Minibinder variants against a bacterial PadR domain protein

The target was a bacterial transcription regulator PadR N-terminal domain-containing protein.

Target sequence: MDFDWIFDWDMGMGPRRKGRRGRGPRRRFFRQGEVRLALLSLLEDDPAHGYELMKRLEERSGGMYRASAGTVYPVLQQLEDEGLVKIVEAEGKKVYHLTQAGREELMVHREEVENIWQRAHGWKDWGASMGPETAEIWGSWGRLSKAAFRAAARADFDDTERIREILDRARKELEAL

Starting binder sequence: PTLMEEFEEAGDEYYEVVLDGIDDIIEAKRSGGSAEEAYEAAIDTADEYLQNVRILHFEAFKEANQ

Predicted starting complex, target first:
């Protein structure tokens, strides 16, 4: 099991194995079913492309929710199948529109929709209290992780130790602060 | 466990997921598999774990400032 046992003792962690990640994520910005209500709520304002909806989800969540095509488009497909949204193609792009059934669904769940966006507003206010640089810190971590993955994916690169050395140096510099 | 302890554990989990993603991509290349698929899977998993860290950081900050 050659790769299952690559150890990083400098970081104080035990053996690493695929699937050995503790309990996994326990926090999500949107609870079960809330993404669909959030999307309907955004379409109540204006019709939109799928890409615009992803951008609006991230903005309205104060950046706490990372929208992706793999998450958002299946929900949009479900909403269309239920007749709550309809697709109108314009200039080769799909534009999503709220149907009358979709408006009625929002009215039935209005209190839940308000709770979703009040929660987002509350987190945005507390985020401002931590300072605008806090969101940038997590953005920097995300960009660093993606840079490491891109380096690992290069066809002419096969040196995980070099990546580890870069990460370890950054960690040591942070600890010296 | 406290929110601060959960936040710290989530940070450790995120770091481990990033290292696992690097290993998975390298293994895919060595085995003649799809490095692109491994890259996309690593991105998706890392983003999910980072979201968990961000929310716990916010919750811990909110509790500390009540």
């Amino acid at each position: 099991m050659d790769f299952d046992w690559i150890f990083d003792w400098d970081m104080g962690m035990g053996p690493r194995r695929k699937g050995r990640r503790g309990r996994g994520p326990r926090r999500r910005f949107f609870r079960q079913g809330e993404v669909r209500l959030a999307l309907l709520s955004l379409l109540e304002d204006d019709p939109a492309h799928g890409y615009e909806l992803m951008k609006r989800l991230e903005e309205r969540s104060g950046g706490m929710y990372r929208a992706s095509a793999g998450t958002v488009y299946p929900v949009l497909q479900q909403l269309e199948d239920e007749g709550l949204v309809k697709i109108v193609e314009a200039e080769g792009k799909k534009v999503y529109h709220l149907t009358q059934a979709g408006r009625e669904e929002l009215m039935v769940h209005r209190e839940e929709v308000e709770n979703i966006w009040q929660r987002a507003h509350g987190w945005k206010d507390w985020g401002a209290s931590m300072g605008p640089e806090t969101a940038e810190i997590w953005g920097s971590w995300g960009r660093l992780s993606k840079a490491a993955f891109r380096a690992a994916a290069r066809a002419d690169f096969d040196d995980t130790e070099r990546i580890r050395e870069i990460l370890d140096r950054a960690r040591k510099e942070l600890e010296a602060l | 466990p406290t929110l601060m302890e959960e936040f710290e554990e989530a940070g450790d989990e995120y770091y481990e997921v990033v290292l696992d993603g690097i290993d998975d991509i390298i293994e895919a290349k060595r085995s003649g598999g799809s490095a692109e698929e491994a890259y996309e899977a690593a991105i998706d998993t890392a983003d999910e774990y980072l979201q968990n860290v961000r929310i716990l950081h916010f919750e811990a900050f909110k509790e500390a400032n009540q």

All structures and outcomes described here came from model predictions, and none was measured in an experiment.

The model suggested that Q51M left affinity for the target about where it was. Q51, in the binder's second helix, had hydrogen-bonded to the backbone of target F29. Methionine, unable to make that bond, packed against target M64 instead. Binder Y49 gained a hydrogen bond to the backbone of target R23, while binder R54 lost one to the backbone of target G63. These gains and losses may have cancelled, and the starting design remained the baseline.

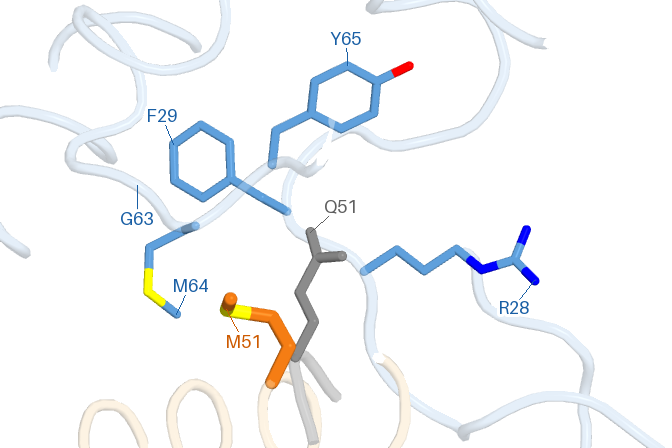
Q51M near target F29, G63 and M64, with the old side chain in gray, the new one in orange and target residues in blue. Throughout, dashed lines are the polar contacts of just the one model drawn; only those that persist from model to model count as bonds in the text.

With E9I, the binder was expected to bind about as tightly. E9, in the first helix, had formed a salt bridge with target R26, whereas isoleucine found no lasting partner. Elsewhere, binder F58 picked up packing with target M130. The bridge seemed dispensable, perhaps because binder E13 also paired with R26. The change was not kept.

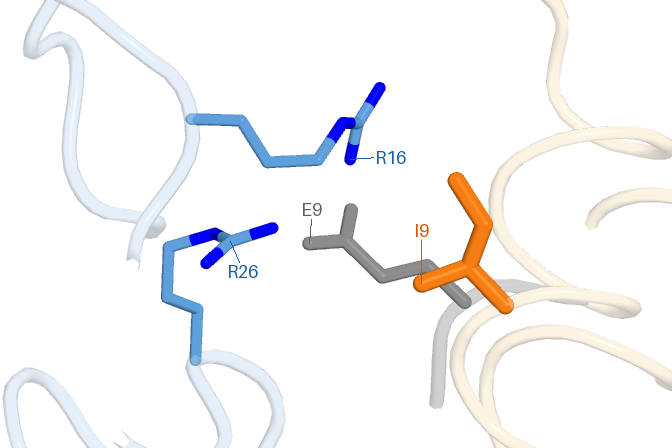
E9I with target R16 and R26.

Once Q51W was introduced, the binder was predicted to be neither appreciably tighter nor weaker. Tryptophan gave up the hydrogen bond to target F29 and lay against target G63 and M64, and binder E48 lost its salt bridge with target R28. As with methionine, trading a polar contact for nonpolar packing appeared to bring no net benefit, so Q51 stayed.

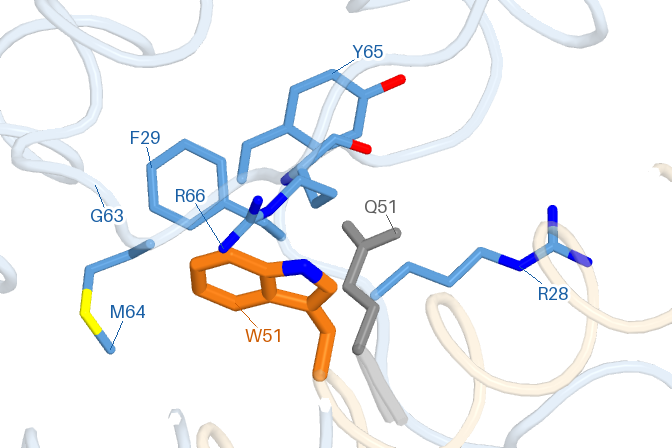
Q51W among target F29, G63, M64 and Y65.

Y15M was flagged as making little difference to predicted affinity. Y15, in the first helix, had only grazed target L167, while the flexible methionine packed against target W9, M11 and W141. Binder M4, F7 and R30 also gained packing, with target M1, W5 and D158 respectively. The contacts did not explain why this added packing brought no benefit, and the baseline was unchanged.

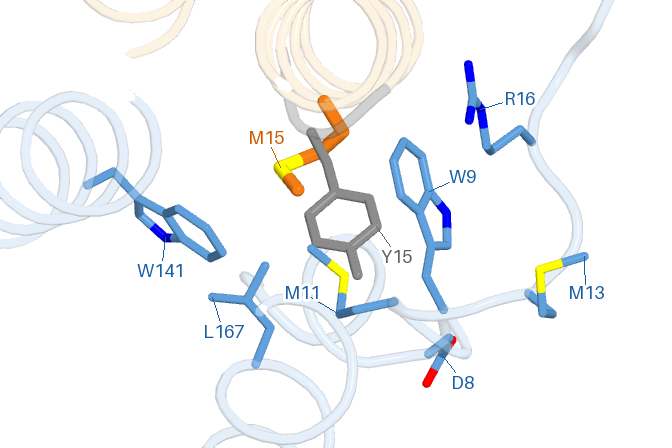
Y15M with target W9, M11, W141 and L167.

The model suggested that Y15F also left affinity roughly as it was. Without the hydroxyl, the ring went from brushing target L167 to packing against target W141 and R171. Tyrosine, methionine and phenylalanine all fared alike, which implied that this position was tolerant of large, mostly nonpolar side chains. Y15 was retained.

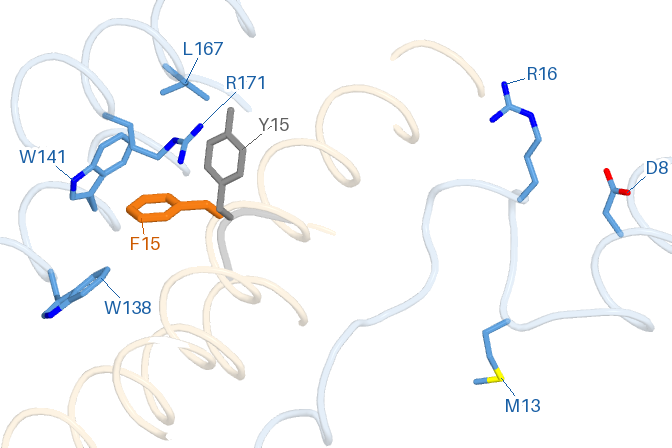
Y15F with target W141, L167 and R171.

With N52S, the binder was expected to bind more tightly. N52, in the second helix, had packed against target P25 and hydrogen-bonded to the backbone of target R26 and R27, in an arginine-rich loop. Serine preserved those interactions and added packing against R27. Binder E13 and L56 gained packing with target R26, and binder Q51 with target Y65, although binder E48 lost its contact with target P25. The shorter polar side chain may have let the loop settle closer while still bonding to its backbone. This variant became the baseline.

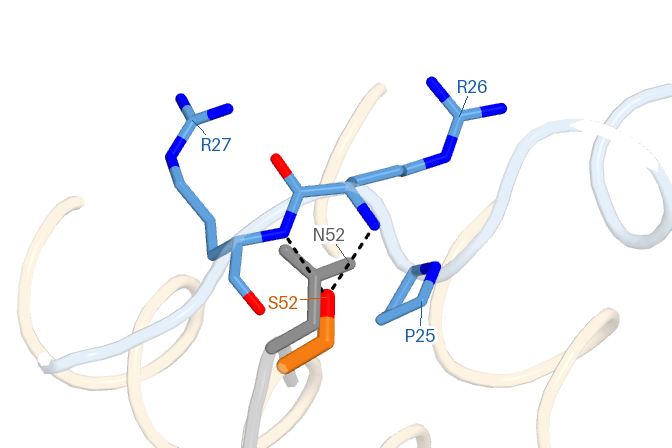
N52S beside target P25, R26 and R27.

Once E9Y was introduced, predicted binding was essentially unchanged. In the new baseline, binder E9 both packed against target R26 and formed a salt bridge with it. Tyrosine kept only the packing, and elsewhere binder D47 gained a salt bridge with target R66. Together with E9I, this suggested that position 9 did not need a negative charge. The change was not carried forward.

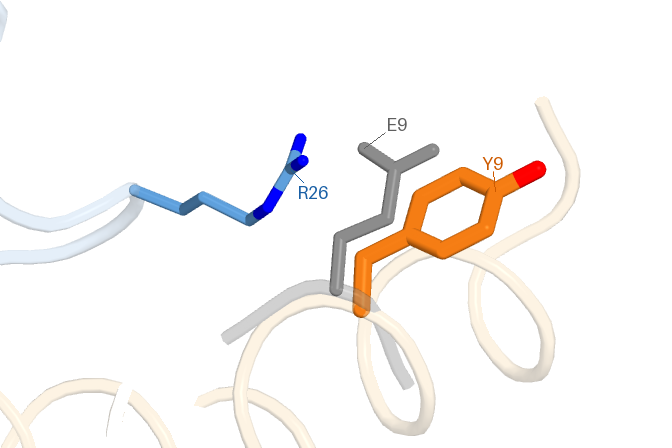
E9Y beside target R26.

F58M was flagged as roughly neutral for predicted affinity. F58, in the second helix, had rested on a hydrophobic patch formed by target W123, W126 and M130. Methionine held those contacts and also reached target M64 and G127. An aromatic ring therefore seemed unnecessary here, although touching more of the patch was not enough for a gain. The baseline stayed as it was.

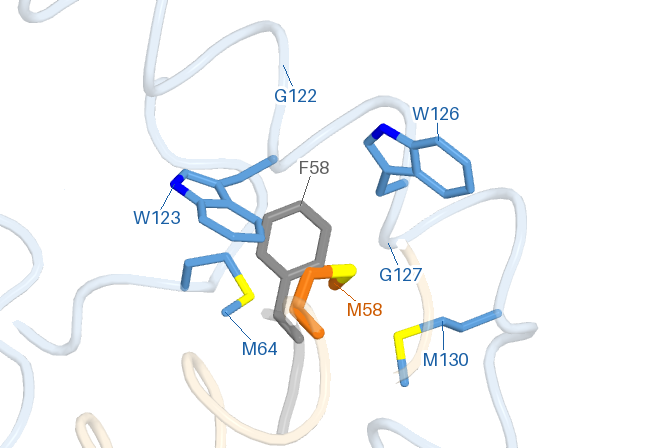
F58M among target M64, W123, W126, G127 and M130.

The model suggested that F61R left affinity near its previous level. F61, toward the end of the second helix, had packed against target W126, S129 and M130, and arginine retained only the contact with W126. The position probably lay at the rim of the patch, where arginine could rest its nonpolar stem on tryptophan and leave its charge in water. The change was not adopted.

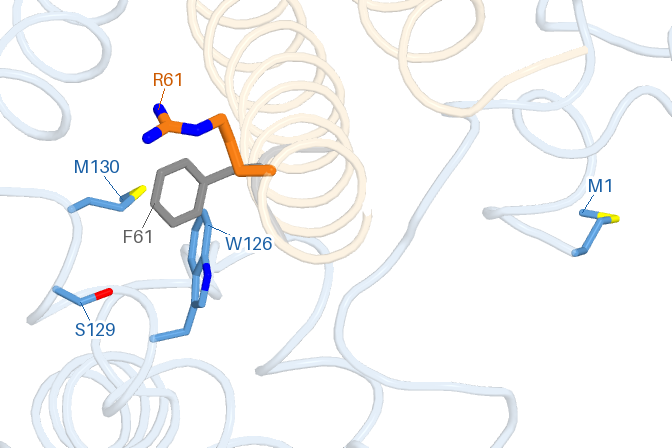
F61R with target W126, S129 and M130.

With L19M, the binder was expected to bind about as well as the baseline. L19, in the first helix, had packed against target R164. The longer methionine extended to target L167 as well, and binder Y15 gained a hydrogen bond to target D168. These additions may have been too peripheral to matter, and L19 stayed.

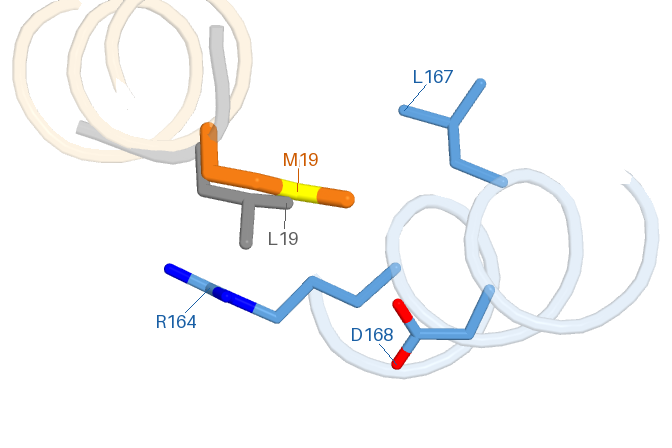
L19M with target R164, L167 and D168.

Once E16Y was introduced, the modelled binder became neither noticeably tighter nor weaker. E16, in the first helix, had no persistent contact with the target, whereas tyrosine packed against target R20. Binder D20 gained packing and binder D24 a salt bridge with target R21, and binder Y49 hydrogen-bonded to the backbone of target R20. This glycine-rich stretch of the target may be mobile enough that the cost of ordering it offset the new contacts. The change was not kept.

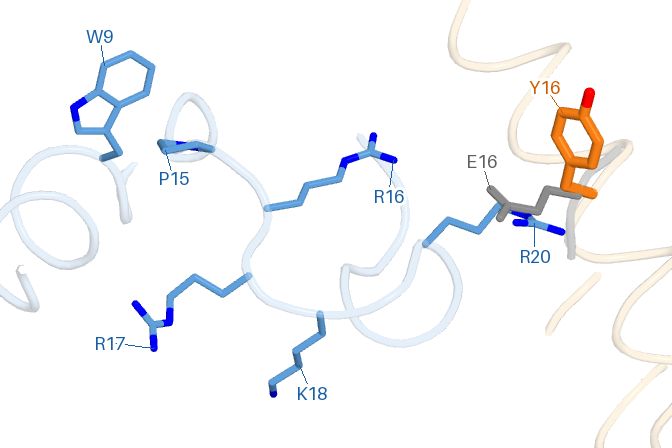
E16Y with target R16, R17, K18 and R20.

F58I was flagged for a gain in predicted affinity. Where phenylalanine had touched target W123, W126 and M130, isoleucine also reached target M64 and G127. Binder Q51 gained packing with target F29, and binder I55 lost its contact with target R28. Methionine had reached the same residues from position 58 without a benefit, so the wider reach alone could not explain the result. The compact, branched isoleucine may have fitted the patch more snugly than either a ring or a flexible chain. This variant, carrying both N52S and F58I, became the baseline.

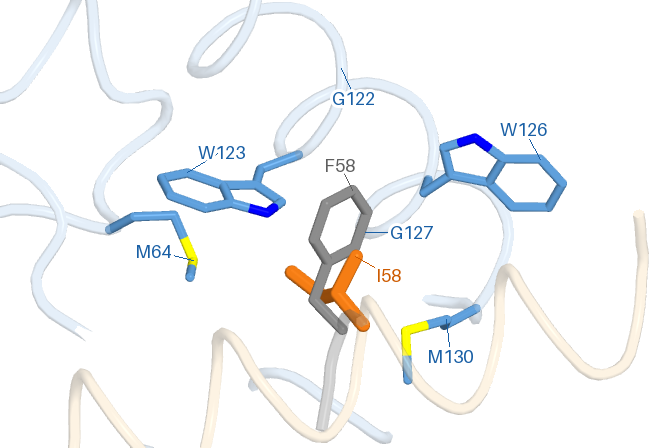
F58I among target M64, W123, W126, G127 and M130.

The model suggested that I22D left affinity far lower than before. I22, in the first helix, had packed against the nonpolar target residues A148, F149 and I163. With aspartate, the binder could not be placed on the target with confidence, so no new contacts could be assigned. The likely cause was the loss of hydrophobic packing together with the cost of putting a charge against that surface. The baseline kept I22.

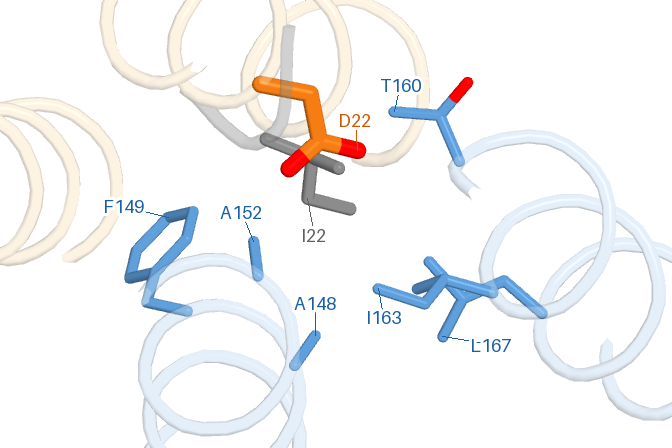
I22D overlaid on the baseline's pose, with target A148, F149 and I163.

With E6L, the binder was expected to bind much less tightly. E6, early in the first helix, had formed salt bridges with target R26 and R27. Leucine could make neither and only grazed target D10, and the binder shifted on the target. Binder E13 lost its packing and salt bridge with target R26, and binder Y49 lost its packing with target G24. Unlike E9, this glutamate appeared to anchor the arginine-rich loop, with neighboring contacts depending on it. E6 was retained.

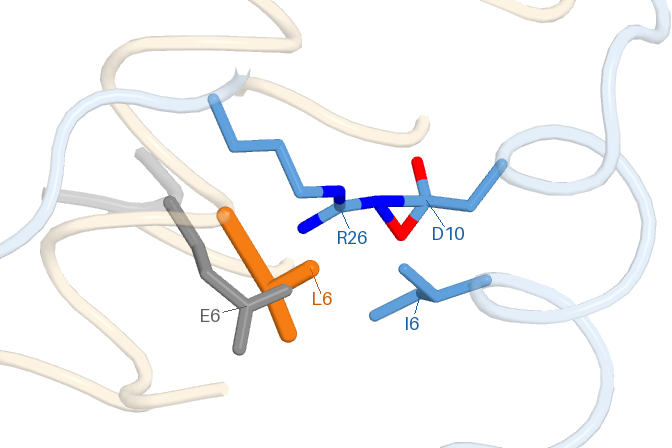
E6L with target I6, D10 and R26, with the old binder overlaid on the variant's pose.

Once S52N was introduced, the binder was predicted to be weaker. The restored asparagine, like serine, packed against target P25 and R27 and hydrogen-bonded to the backbone of target R26 and R27. The differences lay nearby: binder I55 regained packing with target R28, but binder E9 and E13 lost packing with target R26, and E13 also lost its salt bridge. This supported the inference that serine helped through its small size, letting R26 lie against the binder's first helix. The baseline kept S52.

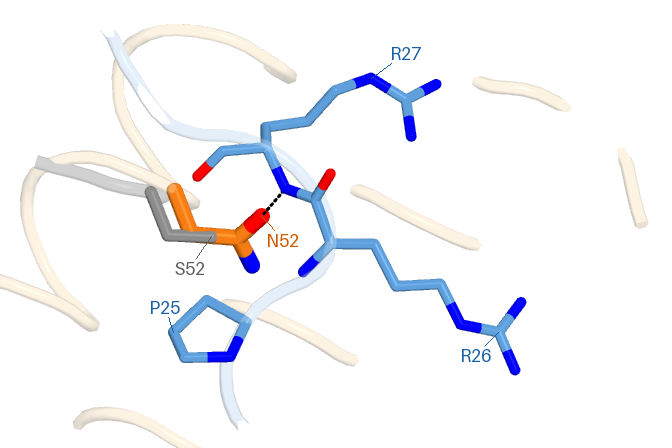
S52N beside target P25, R26 and R27.

I26Q was flagged as having little effect on predicted affinity. I26, in the first helix, had packed against target A152 and D158. Glutamine instead packed against target T160 and hydrogen-bonded to it. The site was probably exposed enough for a polar contact to replace a nonpolar one, and the change was not carried forward.

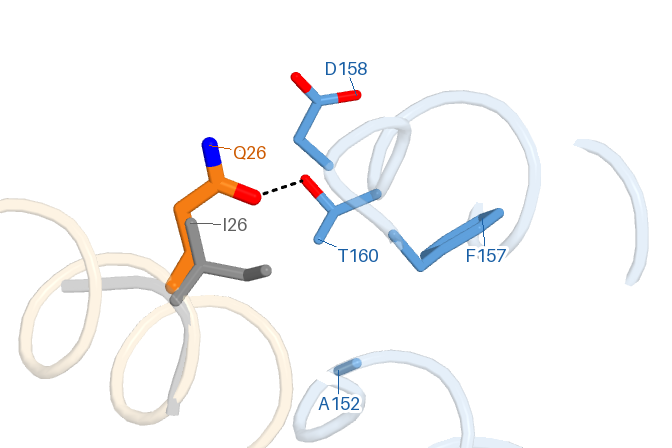
I26Q with target A152, D158 and T160.

The best design overall was the starting binder with N52S and F58I, and its predicted binding was far better than at the start, with a confidently modelled interface.

Final binder sequence: PTLMEEFEEAGDEYYEVVLDGIDDIIEAKRSGGSAEEAYEAAIDTADEYLQSVRILHIEAFKEANQ

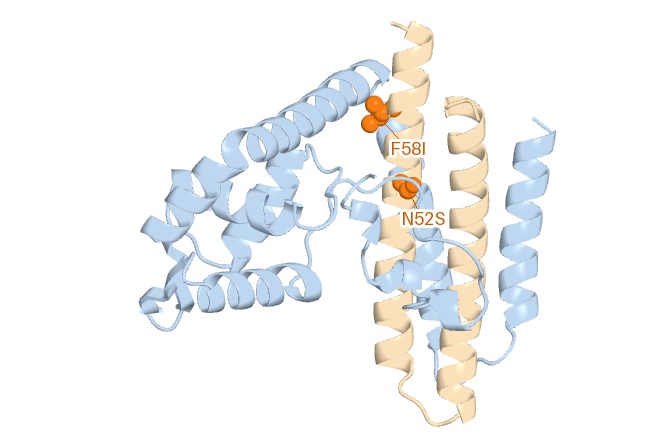
The final complex, with the target in pale blue, the binder in pale orange and the side chains that differ from the start as orange spheres.

The predictions favored a binder that gripped the target's arginine-rich loop while covering its hydrophobic surfaces. At the loop, they favored an acidic side chain at binder position 6 to pair with target R26 and R27, and a small hydrogen-bonding serine at binder position 52 against their backbone. On the surface formed by target A148, F149 and I163, they favored a nonpolar side chain at binder position 22. Binder V18, I25, Y39, A42, I43 and A46 also packed against target F149, though none was varied. At the patch around target W123, W126 and M130, isoleucine at binder position 58 was preferred to phenylalanine or methionine.

The changes to avoid, by these predictions, were a negative charge at binder position 22, a nonpolar replacement for binder E6 and the larger asparagine at binder position 52. Binder positions 9, 15, 16, 19, 26, 51 and 61 tolerated the changes tried, but new contacts there did not improve predicted affinity.